Worked Problems in Binder Design: A Minibinder for a Lipoyl-Binding Domain

The target is the lipoyl-binding domain of putative glycine cleavage system H protein 3 from Dictyostelium discoideum. In this system, the H protein carries reaction intermediates between enzymes on a lipoyl arm.

Target sequence: TCTLGITKYASDQLKSIVNINLPDLNSTITRKQPFGNIESTKTVADLFSDVDGKAVLLNSDVIVDPTIVSHSPEDKGWLIKME

The binder is a 94-residue minibinder.

Starting design: SLREMLTAERLREIGKEVTRDLRRLLPRPRIPEPRILLGPGHIFAQITVRLERPVSEGIKRIVRDYVELLKRRYGDVKVRFEGDRIFIHVFLPL

Predicted structure:
Amino acid sequence: TCTLGITKYASDQLKSIVNINLPDLNSTITRKQPFGNIESTKTVADLFSDVDGKAVLLNSDVIVDPTIVSHSPEDKGWLIKME
Amino acid sequence: SLREMLTAERLREIGKEVTRDLRRLLPRPRIPEPRILLGPGHIFAQITVRLERPVSEGIKRIVRDYVELLKRRYGDVKVRFEGDRIFIHVFLPL
């Protein structure tokens, strides 16, 4: 099981995050294909995994309040857990 | 698990009710089928509404009042507005 998120550097480059789109539960995550995206006031950034697997858990807190990713990207702002 | 499946079924029914209500309350909404998602210790529905225009303060008030009714019936319900979109999340414990 691994936890996917974005780095503080990536979060800083995106500026104001306004929405986060994540895959359905048990979706197959494939390397080199985006599993979701982050919408900001500046741009939309695709999300990639370094490994193949399945999404097993979503962070409901960041779905409800995307600003958590801006303020706590490497702690409370995790996005999915996969296996 | 059986509990997850039954909870998801209940959330699908709640999502249909909410969708029907929102279609009556809002101007020309586009509302795709609710998504059923799993979080830590709970399962939740995301109902997404897209309007033709950015959500006005008047519409926000209407939706917030409706969400207060939903909270009385279902407990943990949240709403967020972003541009022309409305997100309603209904949470049920596992």

Every verdict on binding below comes from a computed estimate of the interface, and the structures are modelled too; nothing here has been measured.

In its modelled pose, the starting design lays four strands against the target. On strand 1, binder Arg35 pairs with target Asp24, while Leu37 and Leu38 meet a greasy patch that includes Leu25, Leu57 and Leu58. On strand 2, His42 and Phe44 reach Ser60 and Ile63. Strands 3 and 4 cover Val18, Asn19, Ile63, Val64 and Pro66, with Arg80 at the centre and Arg85 paired with Glu39 to one side. Each candidate below is compared with the parent sequence, meaning the best design so far.

1. Q: Leu38Trp on strand 1 and Glu82Tyr on strand 3 each bring in a large aromatic ring. How does the pair fare?
A: This candidate is predicted to bind far worse, so the parent sequence stays. In the parent, Leu38 nestles against target Leu25 and Leu57 and pairs backbone to backbone with Leu58, while Glu82 rests on Val18. With both mutations the model finds no dependable placement. Tryptophan is probably too bulky for leucine's place, though the two mutations are not separated.

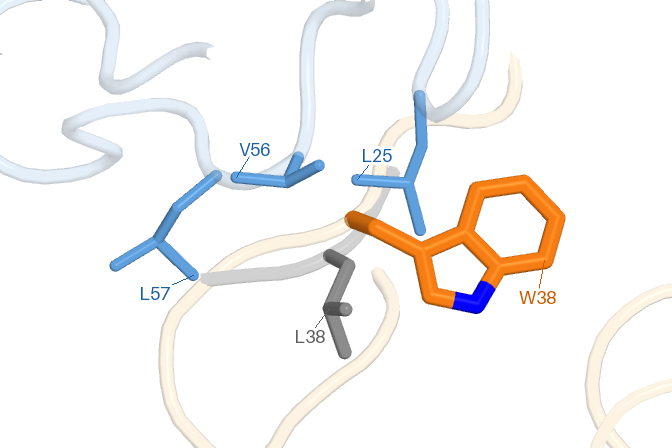
Close-up of Leu38Trp, with the old side chain gray, the new one orange and target residues Leu25, Val56 and Leu57 blue. Here and below, any dashes link polar atoms that lie close in one sampled model; the text counts only contacts that most of the models share.

2. Q: Phe44Tyr (strand 2), Lys78Arg and Glu82Arg (both strand 3) and Phe87Ile (strand 4) are made together. What is the result?
A: The predicted effect is strongly negative, and the parent sequence is kept. Phe44 had covered target Ser60 and Ile63, Lys78 had lain on Val64, Glu82 on Val18 and Phe87 on Asn19. None of these contacts can be read with confidence in the new model. Losing the ring at 87 may hurt, but four simultaneous mutations leave the cause open.

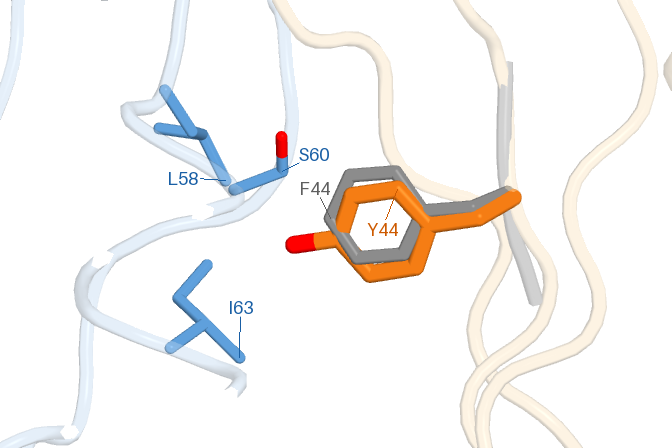
Close-up of Phe44Tyr, laid onto the earlier design's pose, with target residues Leu58, Ser60 and Ile63.

3. Q: Arg80Ser, on strand 3, swaps a long, positively charged side chain for a short polar one. What follows?
A: It is predicted to bind far worse, and the parent sequence stands. This is a single mutation, so the loss belongs to position 80. Arg80's side chain hydrogen-bonds to the backbone of target Val18, Ile63 and Val64 and to Asn19, and it also lies on Pro66. Serine is presumably too short to span these partners, and the modelled complex loses its footing.

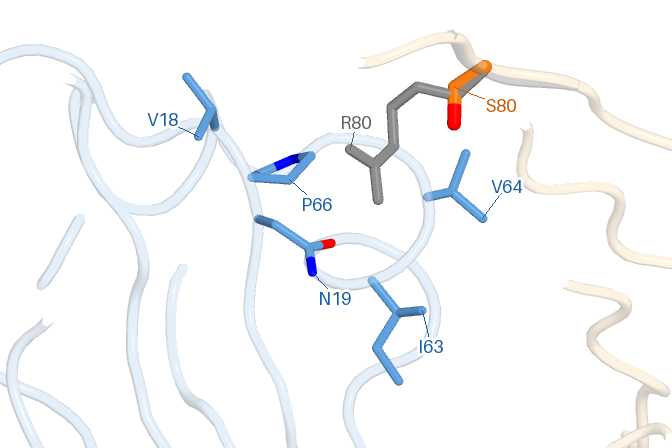
Close-up of Arg80Ser, laid onto the earlier design's pose, with target residues Val18, Asn19, Ile63, Val64 and Pro66.

4. Q: Lys78Leu and Arg80Ile on strand 3 come with Arg85Tyr and Phe87Asn on strand 4. Does the new set suit the target?
A: The predicted effect is negative, and by a wide margin; nothing is carried forward. The parent sequence has Lys78 against target Val64, Arg80 in its hydrogen-bond network, Arg85 in a salt bridge with Glu39, and Phe87 on Asn19. The model cannot place the candidate reliably. Two positive charges with polar or acidic partners are gone, a plausible cause, but the shares of blame are unknown.

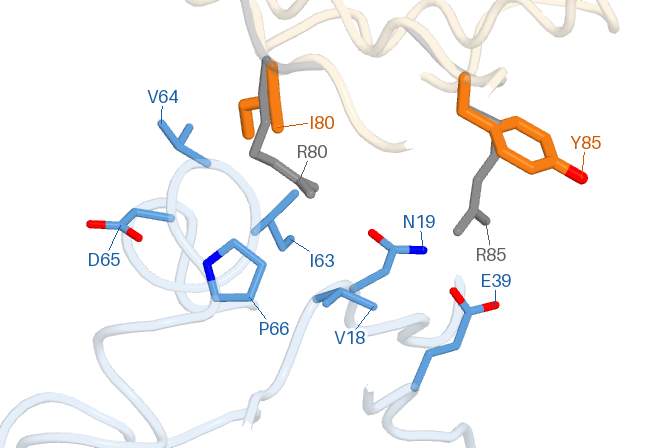
Close-up of Arg80Ile and Arg85Tyr, laid onto the earlier design's pose, with target residues Val18, Asn19, Glu39, Ile63, Val64, Asp65 and Pro66.

5. Q: Pro40Gln, in the loop after strand 1, is joined by Phe87Thr on strand 4. How does the candidate compare?
A: It is predicted to bind far worse, leaving the parent sequence in place. Pro40 had touched target Leu57 and Trp78, and Phe87 had covered Asn19; neither replacement has a trustworthy modelled contact. Threonine offers much less surface than phenylalanine, which may matter, but the pair does not show which mutation does the damage.

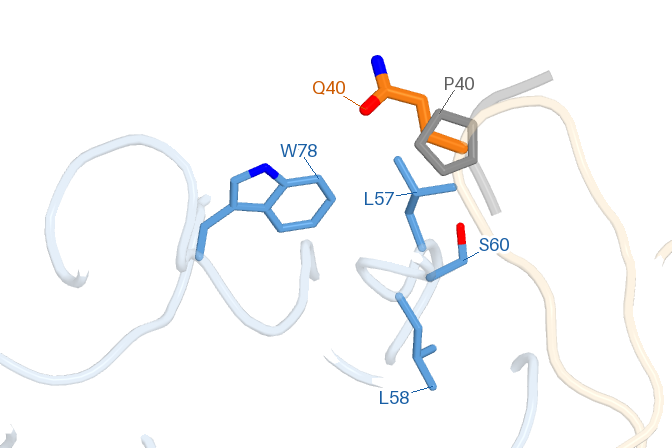
Close-up of Pro40Gln, with target residues Leu57, Leu58, Ser60 and Trp78.

6. Q: Leu38Met (strand 1), Lys78Ile (strand 3) and Phe91Met (strand 4) put hydrophobic side chains at three positions. What happens?
A: The prediction drops sharply, and the candidate is set aside. Leu38 had met target Leu25 and Leu57, while Lys78 and Phe91 had both lain on Val64. All three replacements are greasy, yet no stable pose emerges. The contacts do not explain why, and no single mutation can be blamed.

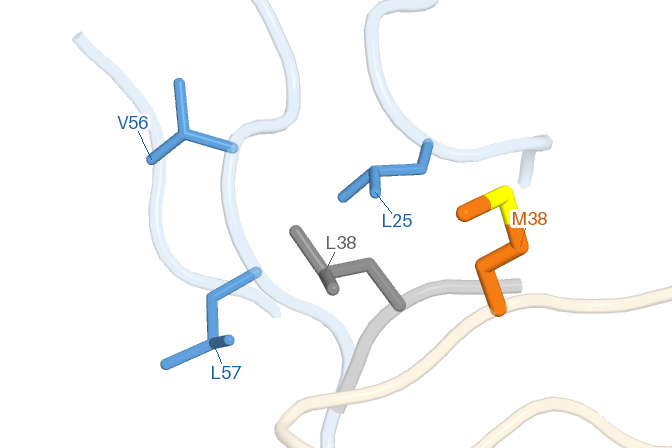
Close-up of Leu38Met, with target residues Leu25, Val56 and Leu57.

7. Q: Pro40Val changes the loop after strand 1 by itself. What does it do?
A: The predicted effect is neutral: the candidate ranks about level, so the parent sequence is retained. Pro40 touches target Leu57 and Trp78; Val40 keeps Trp78 but loses Leu57. This loop position appears to tolerate a modest change of side chain, since one hydrophobic residue largely stands in for another.

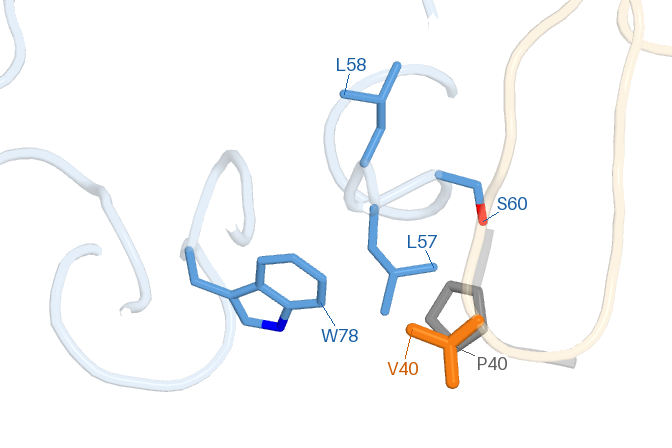
Close-up of Pro40Val, with target residues Leu57, Leu58, Ser60 and Trp78.

8. Q: Leu37Glu, on strand 1, puts a negative charge where a greasy side chain was. What is the consequence?
A: The candidate is predicted to bind far worse, and the parent sequence remains. Leu37 had lain on target Leu58, and with Glu37 the model has no confident arrangement to offer. As the only mutation, it carries the whole loss. A likely reason is that an acid here is unwelcome near the target's own acidic Asp24.

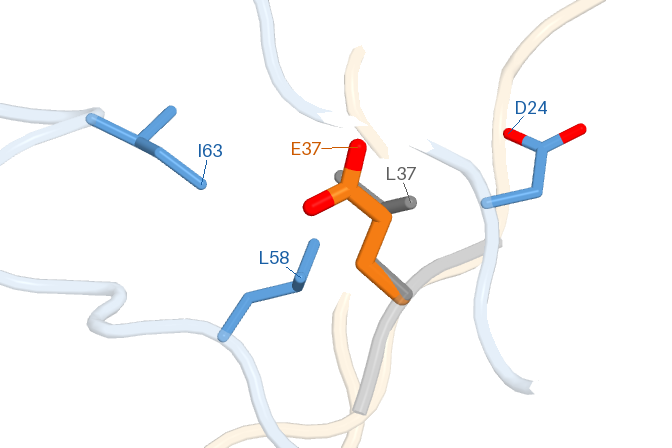
Close-up of Leu37Glu, laid onto the earlier design's pose, with target residues Asp24, Leu58 and Ile63.

9. Q: Leu37Ile on strand 1 is paired with Gln46Met on strand 2. Both new residues are hydrophobic. How do they do?
A: The predicted effect is strongly negative, so neither is kept. Leu37 had rested on target Leu58, whereas Gln46 had made only marginal contact with Ile63. The new pose is too uncertain to read. Leucine to isoleucine is a small change, and the contacts do not reveal why the pair fails.

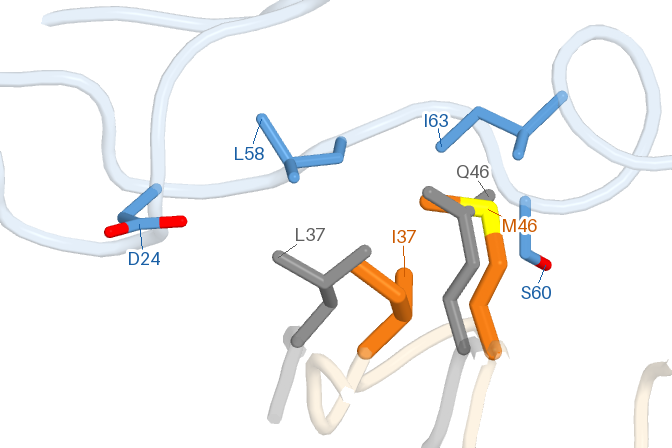
Close-up of Leu37Ile and Gln46Met, with target residues Asp24, Leu58, Ser60 and Ile63.

10. Q: His89Tyr, on strand 4, trades one ring for a larger one bearing a hydroxyl. What is its effect?
A: The predicted effect is positive, and His89Tyr enters the parent sequence. His89 lies against target Ile63 and Val64. Tyr89 keeps both contacts and adds a side-chain hydrogen bond to the backbone of Ile63. Tyrosine probably suits this spot because it combines a broad greasy face with a polar group.

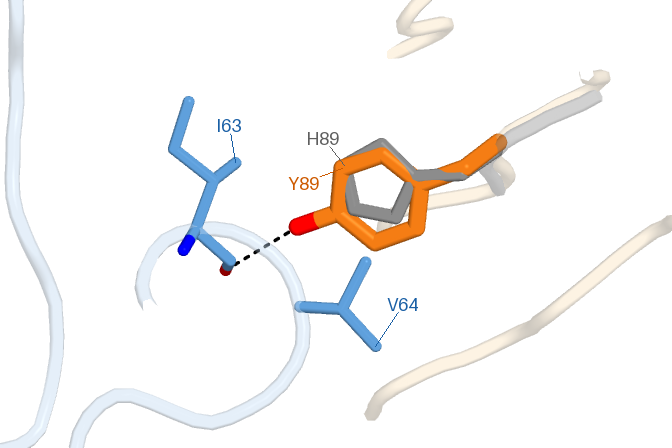
Close-up of His89Tyr, with target residues Ile63 and Val64.

11. Q: Now built on the Tyr89 parent, Gly39Phe (strand 1) and Arg80Phe (strand 3) add two aromatic rings. Do they help?
A: No: the candidate is predicted to bind far worse, and the parent sequence is unchanged. Gly39 had only grazed target Leu57 and Leu58, while Arg80 held its hydrogen bonds around Val18, Asn19, Ile63 and Val64. No reliable pose remains. Phenylalanine cannot make arginine's side-chain hydrogen bonds, a likely part of the loss, though the bulk added at 39 may also count.

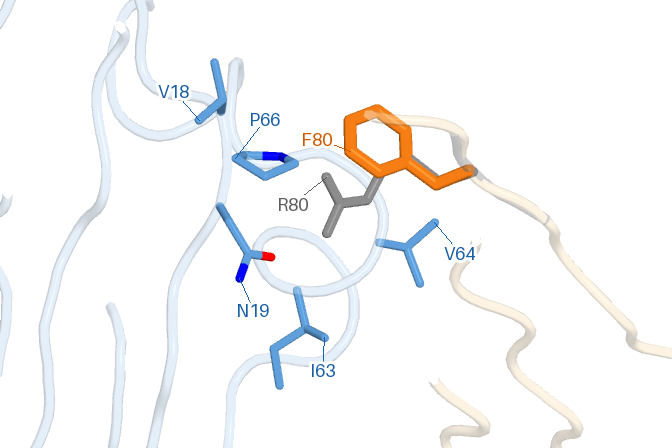
Close-up of Arg80Phe, laid onto the earlier design's pose, with target residues Val18, Asn19, Ile63, Val64 and Pro66.

12. Q: Lys78Ile and Glu82Tyr both replace charged residues on strand 3. Which way does the prediction move?
A: It moves far down, and the parent sequence holds. Lys78 had lain on target Val64 and Glu82 on Val18; after the mutations, the modelled interface is no longer dependable. Tyrosine may be too large beside Val18, but the two changes come together and the evidence does not settle it.

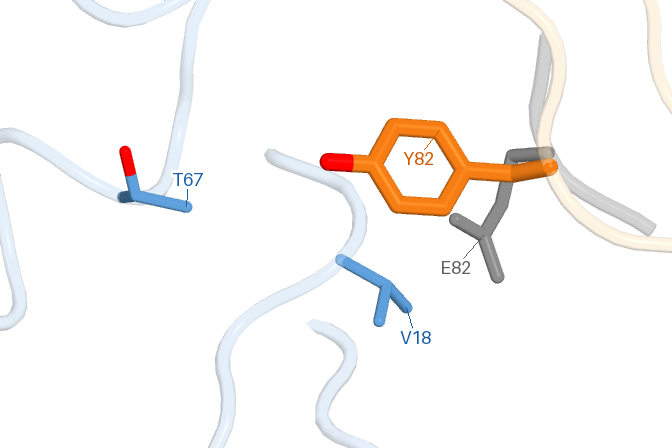
Close-up of Glu82Tyr, with target residues Val18 and Thr67.

13. Q: Gly39Tyr and Pro40Phe, at the end of strand 1 and in the loop after it, join Gln46Phe on strand 2 and Arg80Met on strand 3. What comes of this?
A: The candidate is predicted to bind far worse and is not adopted. In the parent, Gly39 and Gln46 make only marginal contact, Pro40 meets target Leu57 and Trp78, and Arg80 supplies its hydrogen bonds. The model cannot settle the altered binder. Methionine lacks arginine's charge and hydrogen-bonding ability, one probable factor among four mutations.

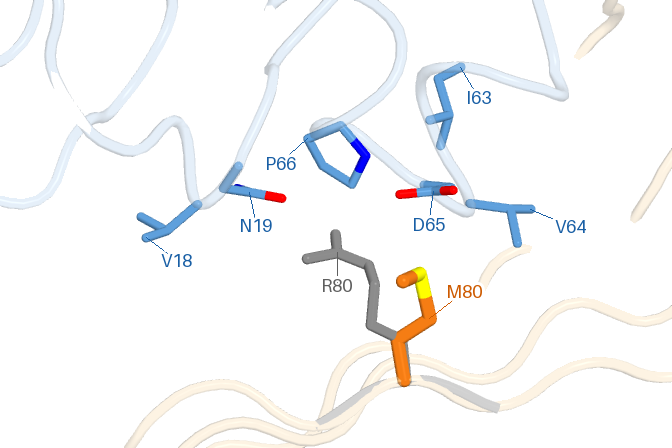
Close-up of Arg80Met, laid onto the earlier design's pose, with target residues Val18, Asn19, Ile63, Val64, Asp65 and Pro66.

14. Q: Phe44Leu (strand 2), Arg80Ser and Glu82Asp (both strand 3) all shorten or slim a side chain. How is the trio judged?
A: Its predicted effect is heavily negative, and the parent sequence continues. Phe44 had covered target Ser60 and Ile63, Arg80 had anchored Val18, Asn19, Ile63, Val64 and Pro66, and Glu82 had touched Val18. No convincing pose survives. Arg80Ser alone was already as damaging, so it is probably enough to account for this result; the other two remain untested by themselves.

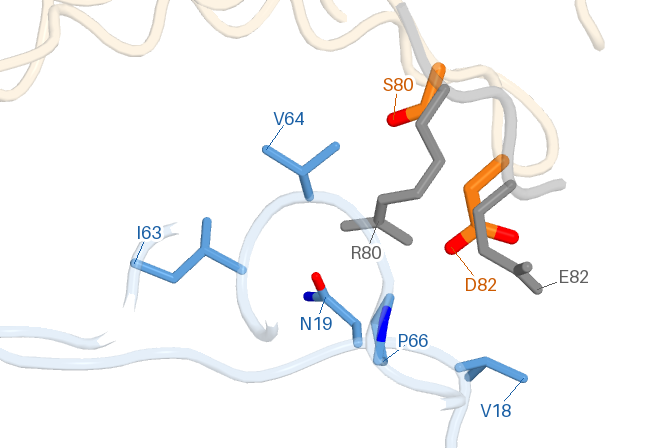
Close-up of Arg80Ser and Glu82Asp, with target residues Val18, Asn19, Ile63, Val64 and Pro66.

15. Q: Met5Glu (helix 1), Pro40Glu (loop) and Glu82Gln (strand 3) shift charge at three places. What is the verdict?
A: The predicted effect is positive, and all three mutations join the parent sequence. Position 5 has no steady target contact before or after. Glu40 still touches target Leu57 but gives up Trp78, and Gln82 stays on Val18. Removing a charge beside Val18 may help, but the contacts scarcely change and the credit cannot be divided.

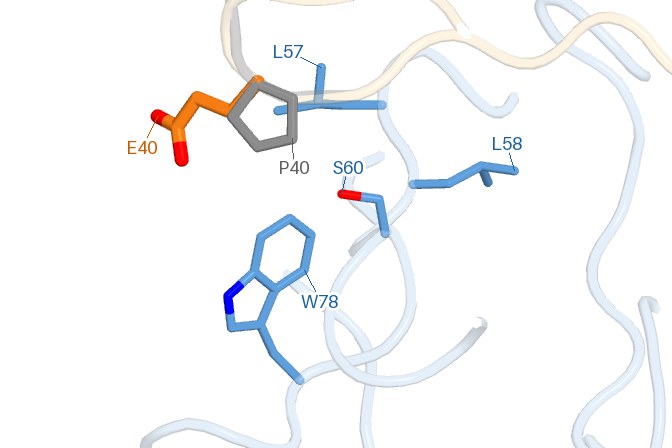
Close-up of Pro40Glu, with target residues Leu57, Leu58, Ser60 and Trp78.

16. Q: Thr7Ile on helix 1 accompanies Leu37Lys on strand 1. How does the candidate rank?
A: It is predicted to bind better, and both mutations are carried forward. Position 7 makes no steady contact either way. Leu37 had only lain on target Leu58; Lys37 keeps that contact, forms a salt bridge with Asp24 and hydrogen-bonds to the backbone of Leu22. Arg35 gives up its own bond to Leu22 but now also lies on Asp24, and Glu40 loses Leu57. The attraction between lysine and Asp24 is a likely source of the gain, though Thr7Ile is not excluded.

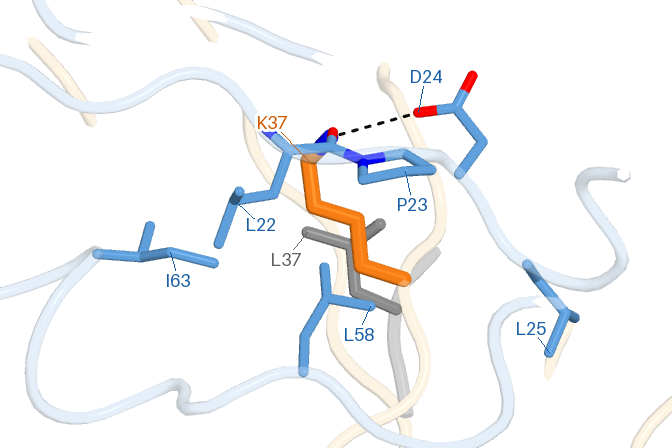
Close-up of Leu37Lys, with target residues Leu22, Pro23, Asp24, Leu25, Leu58 and Ile63.

17. Q: Arg35Gln and Ile36Val on strand 1 are combined with Arg80Ile on strand 3 and Phe87Met on strand 4. What is the outcome?
A: The candidate is predicted to bind far worse, and the parent sequence is untouched. Arg35 had a salt bridge with target Asp24, Ile36 paired with Leu25 through its backbone and also touched it, Arg80 held its network, and Phe87 covered Asn19. The new model gives no pose worth trusting. Losing two positive charges is a plausible cause, but the four effects cannot be told apart.

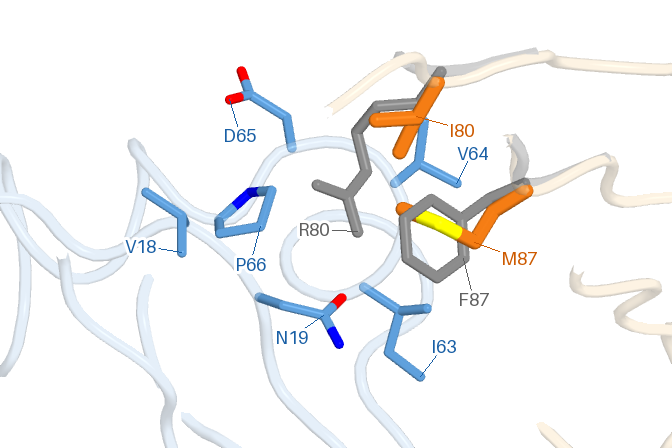
Close-up of Arg80Ile and Phe87Met, laid onto the earlier design's pose, with target residues Val18, Asn19, Ile63, Val64, Asp65 and Pro66.

18. Q: Arg20Glu (helix 1), Glu33Val (the loop before strand 1), Ile43Val (strand 2) and Gln82Leu (strand 3) are introduced together. Where does this leave the design?
A: The predicted effect is positive, and all four mutations are kept. The first three positions have no steady target contact before or after. Gln82 had touched target Val18; Leu82 covers both Val18 and Asn19. Phe91 regains contact with Val64, while Arg80 loses its bond to that residue's backbone. Leucine's greasy side chain probably suits Val18, but the other three mutations may contribute.

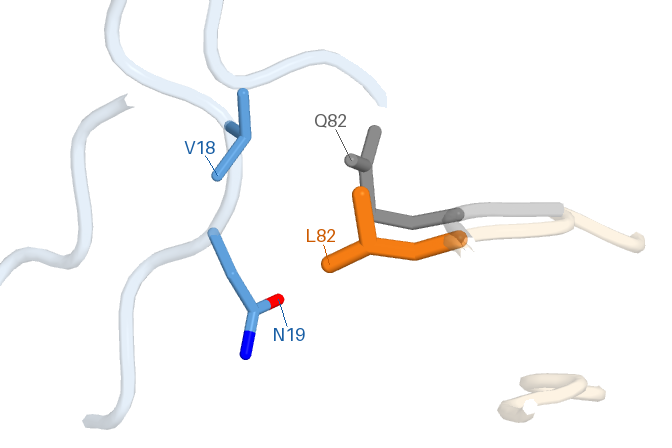
Close-up of Gln82Leu, with target residues Val18 and Asn19.

This last candidate is the best design overall, and it is predicted to bind far better than the starting design.

Final design: SLREELIAERLREIGKEVTEDLRRLLPRPRIPVPRIKLGEGHVFAQITVRLERPVSEGIKRIVRDYVELLKRRYGDVKVRFLGDRIFIYVFLPL

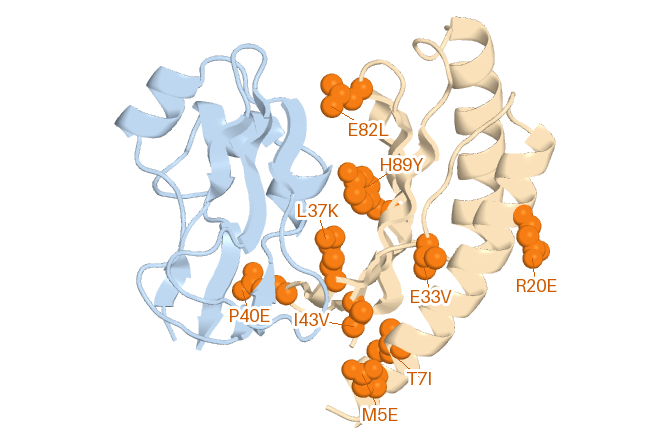
The whole final complex, with the target pale blue, the binder pale orange and the side chains that differ from the start shown as orange spheres.

What this target wants from a binder

The predictions favor a positive side chain at binder position 37, where lysine can reach target Asp24 and the backbone of Leu22; glutamate there fails on its own. Arg35 also pairs with Asp24 and is best left alone, although its replacement was tried only in a group.

Arginine at 80 is the clearest requirement. It bonds to Val18 and Asn19 and lies on Pro66 in the final model. Serine alone is predicted to be ruinous, and every group containing serine, isoleucine, phenylalanine or methionine there also falls far behind.

Position 89 favors tyrosine, which covers Ile63 and Val64 and bonds to the backbone of Ile63. Position 82, facing Val18 and Asn19, accepts glutamine and then leucine in improving groups, while tyrosine, arginine and aspartate appear only in failing ones.

Leu38, Phe44, Phe87 and Phe91 supply greasy contact, and Arg85 pairs with Glu39. Every group that alters any of them does badly, so keeping them is the cautious choice, not a proven rule. Position 40 is more forgiving: valine is neutral and glutamate sits in an improving group, though glutamine and phenylalanine appear in failing ones.

Above all, the predictions advise against placing an acid at 37, removing the arginine at 80, or changing several contact residues at once.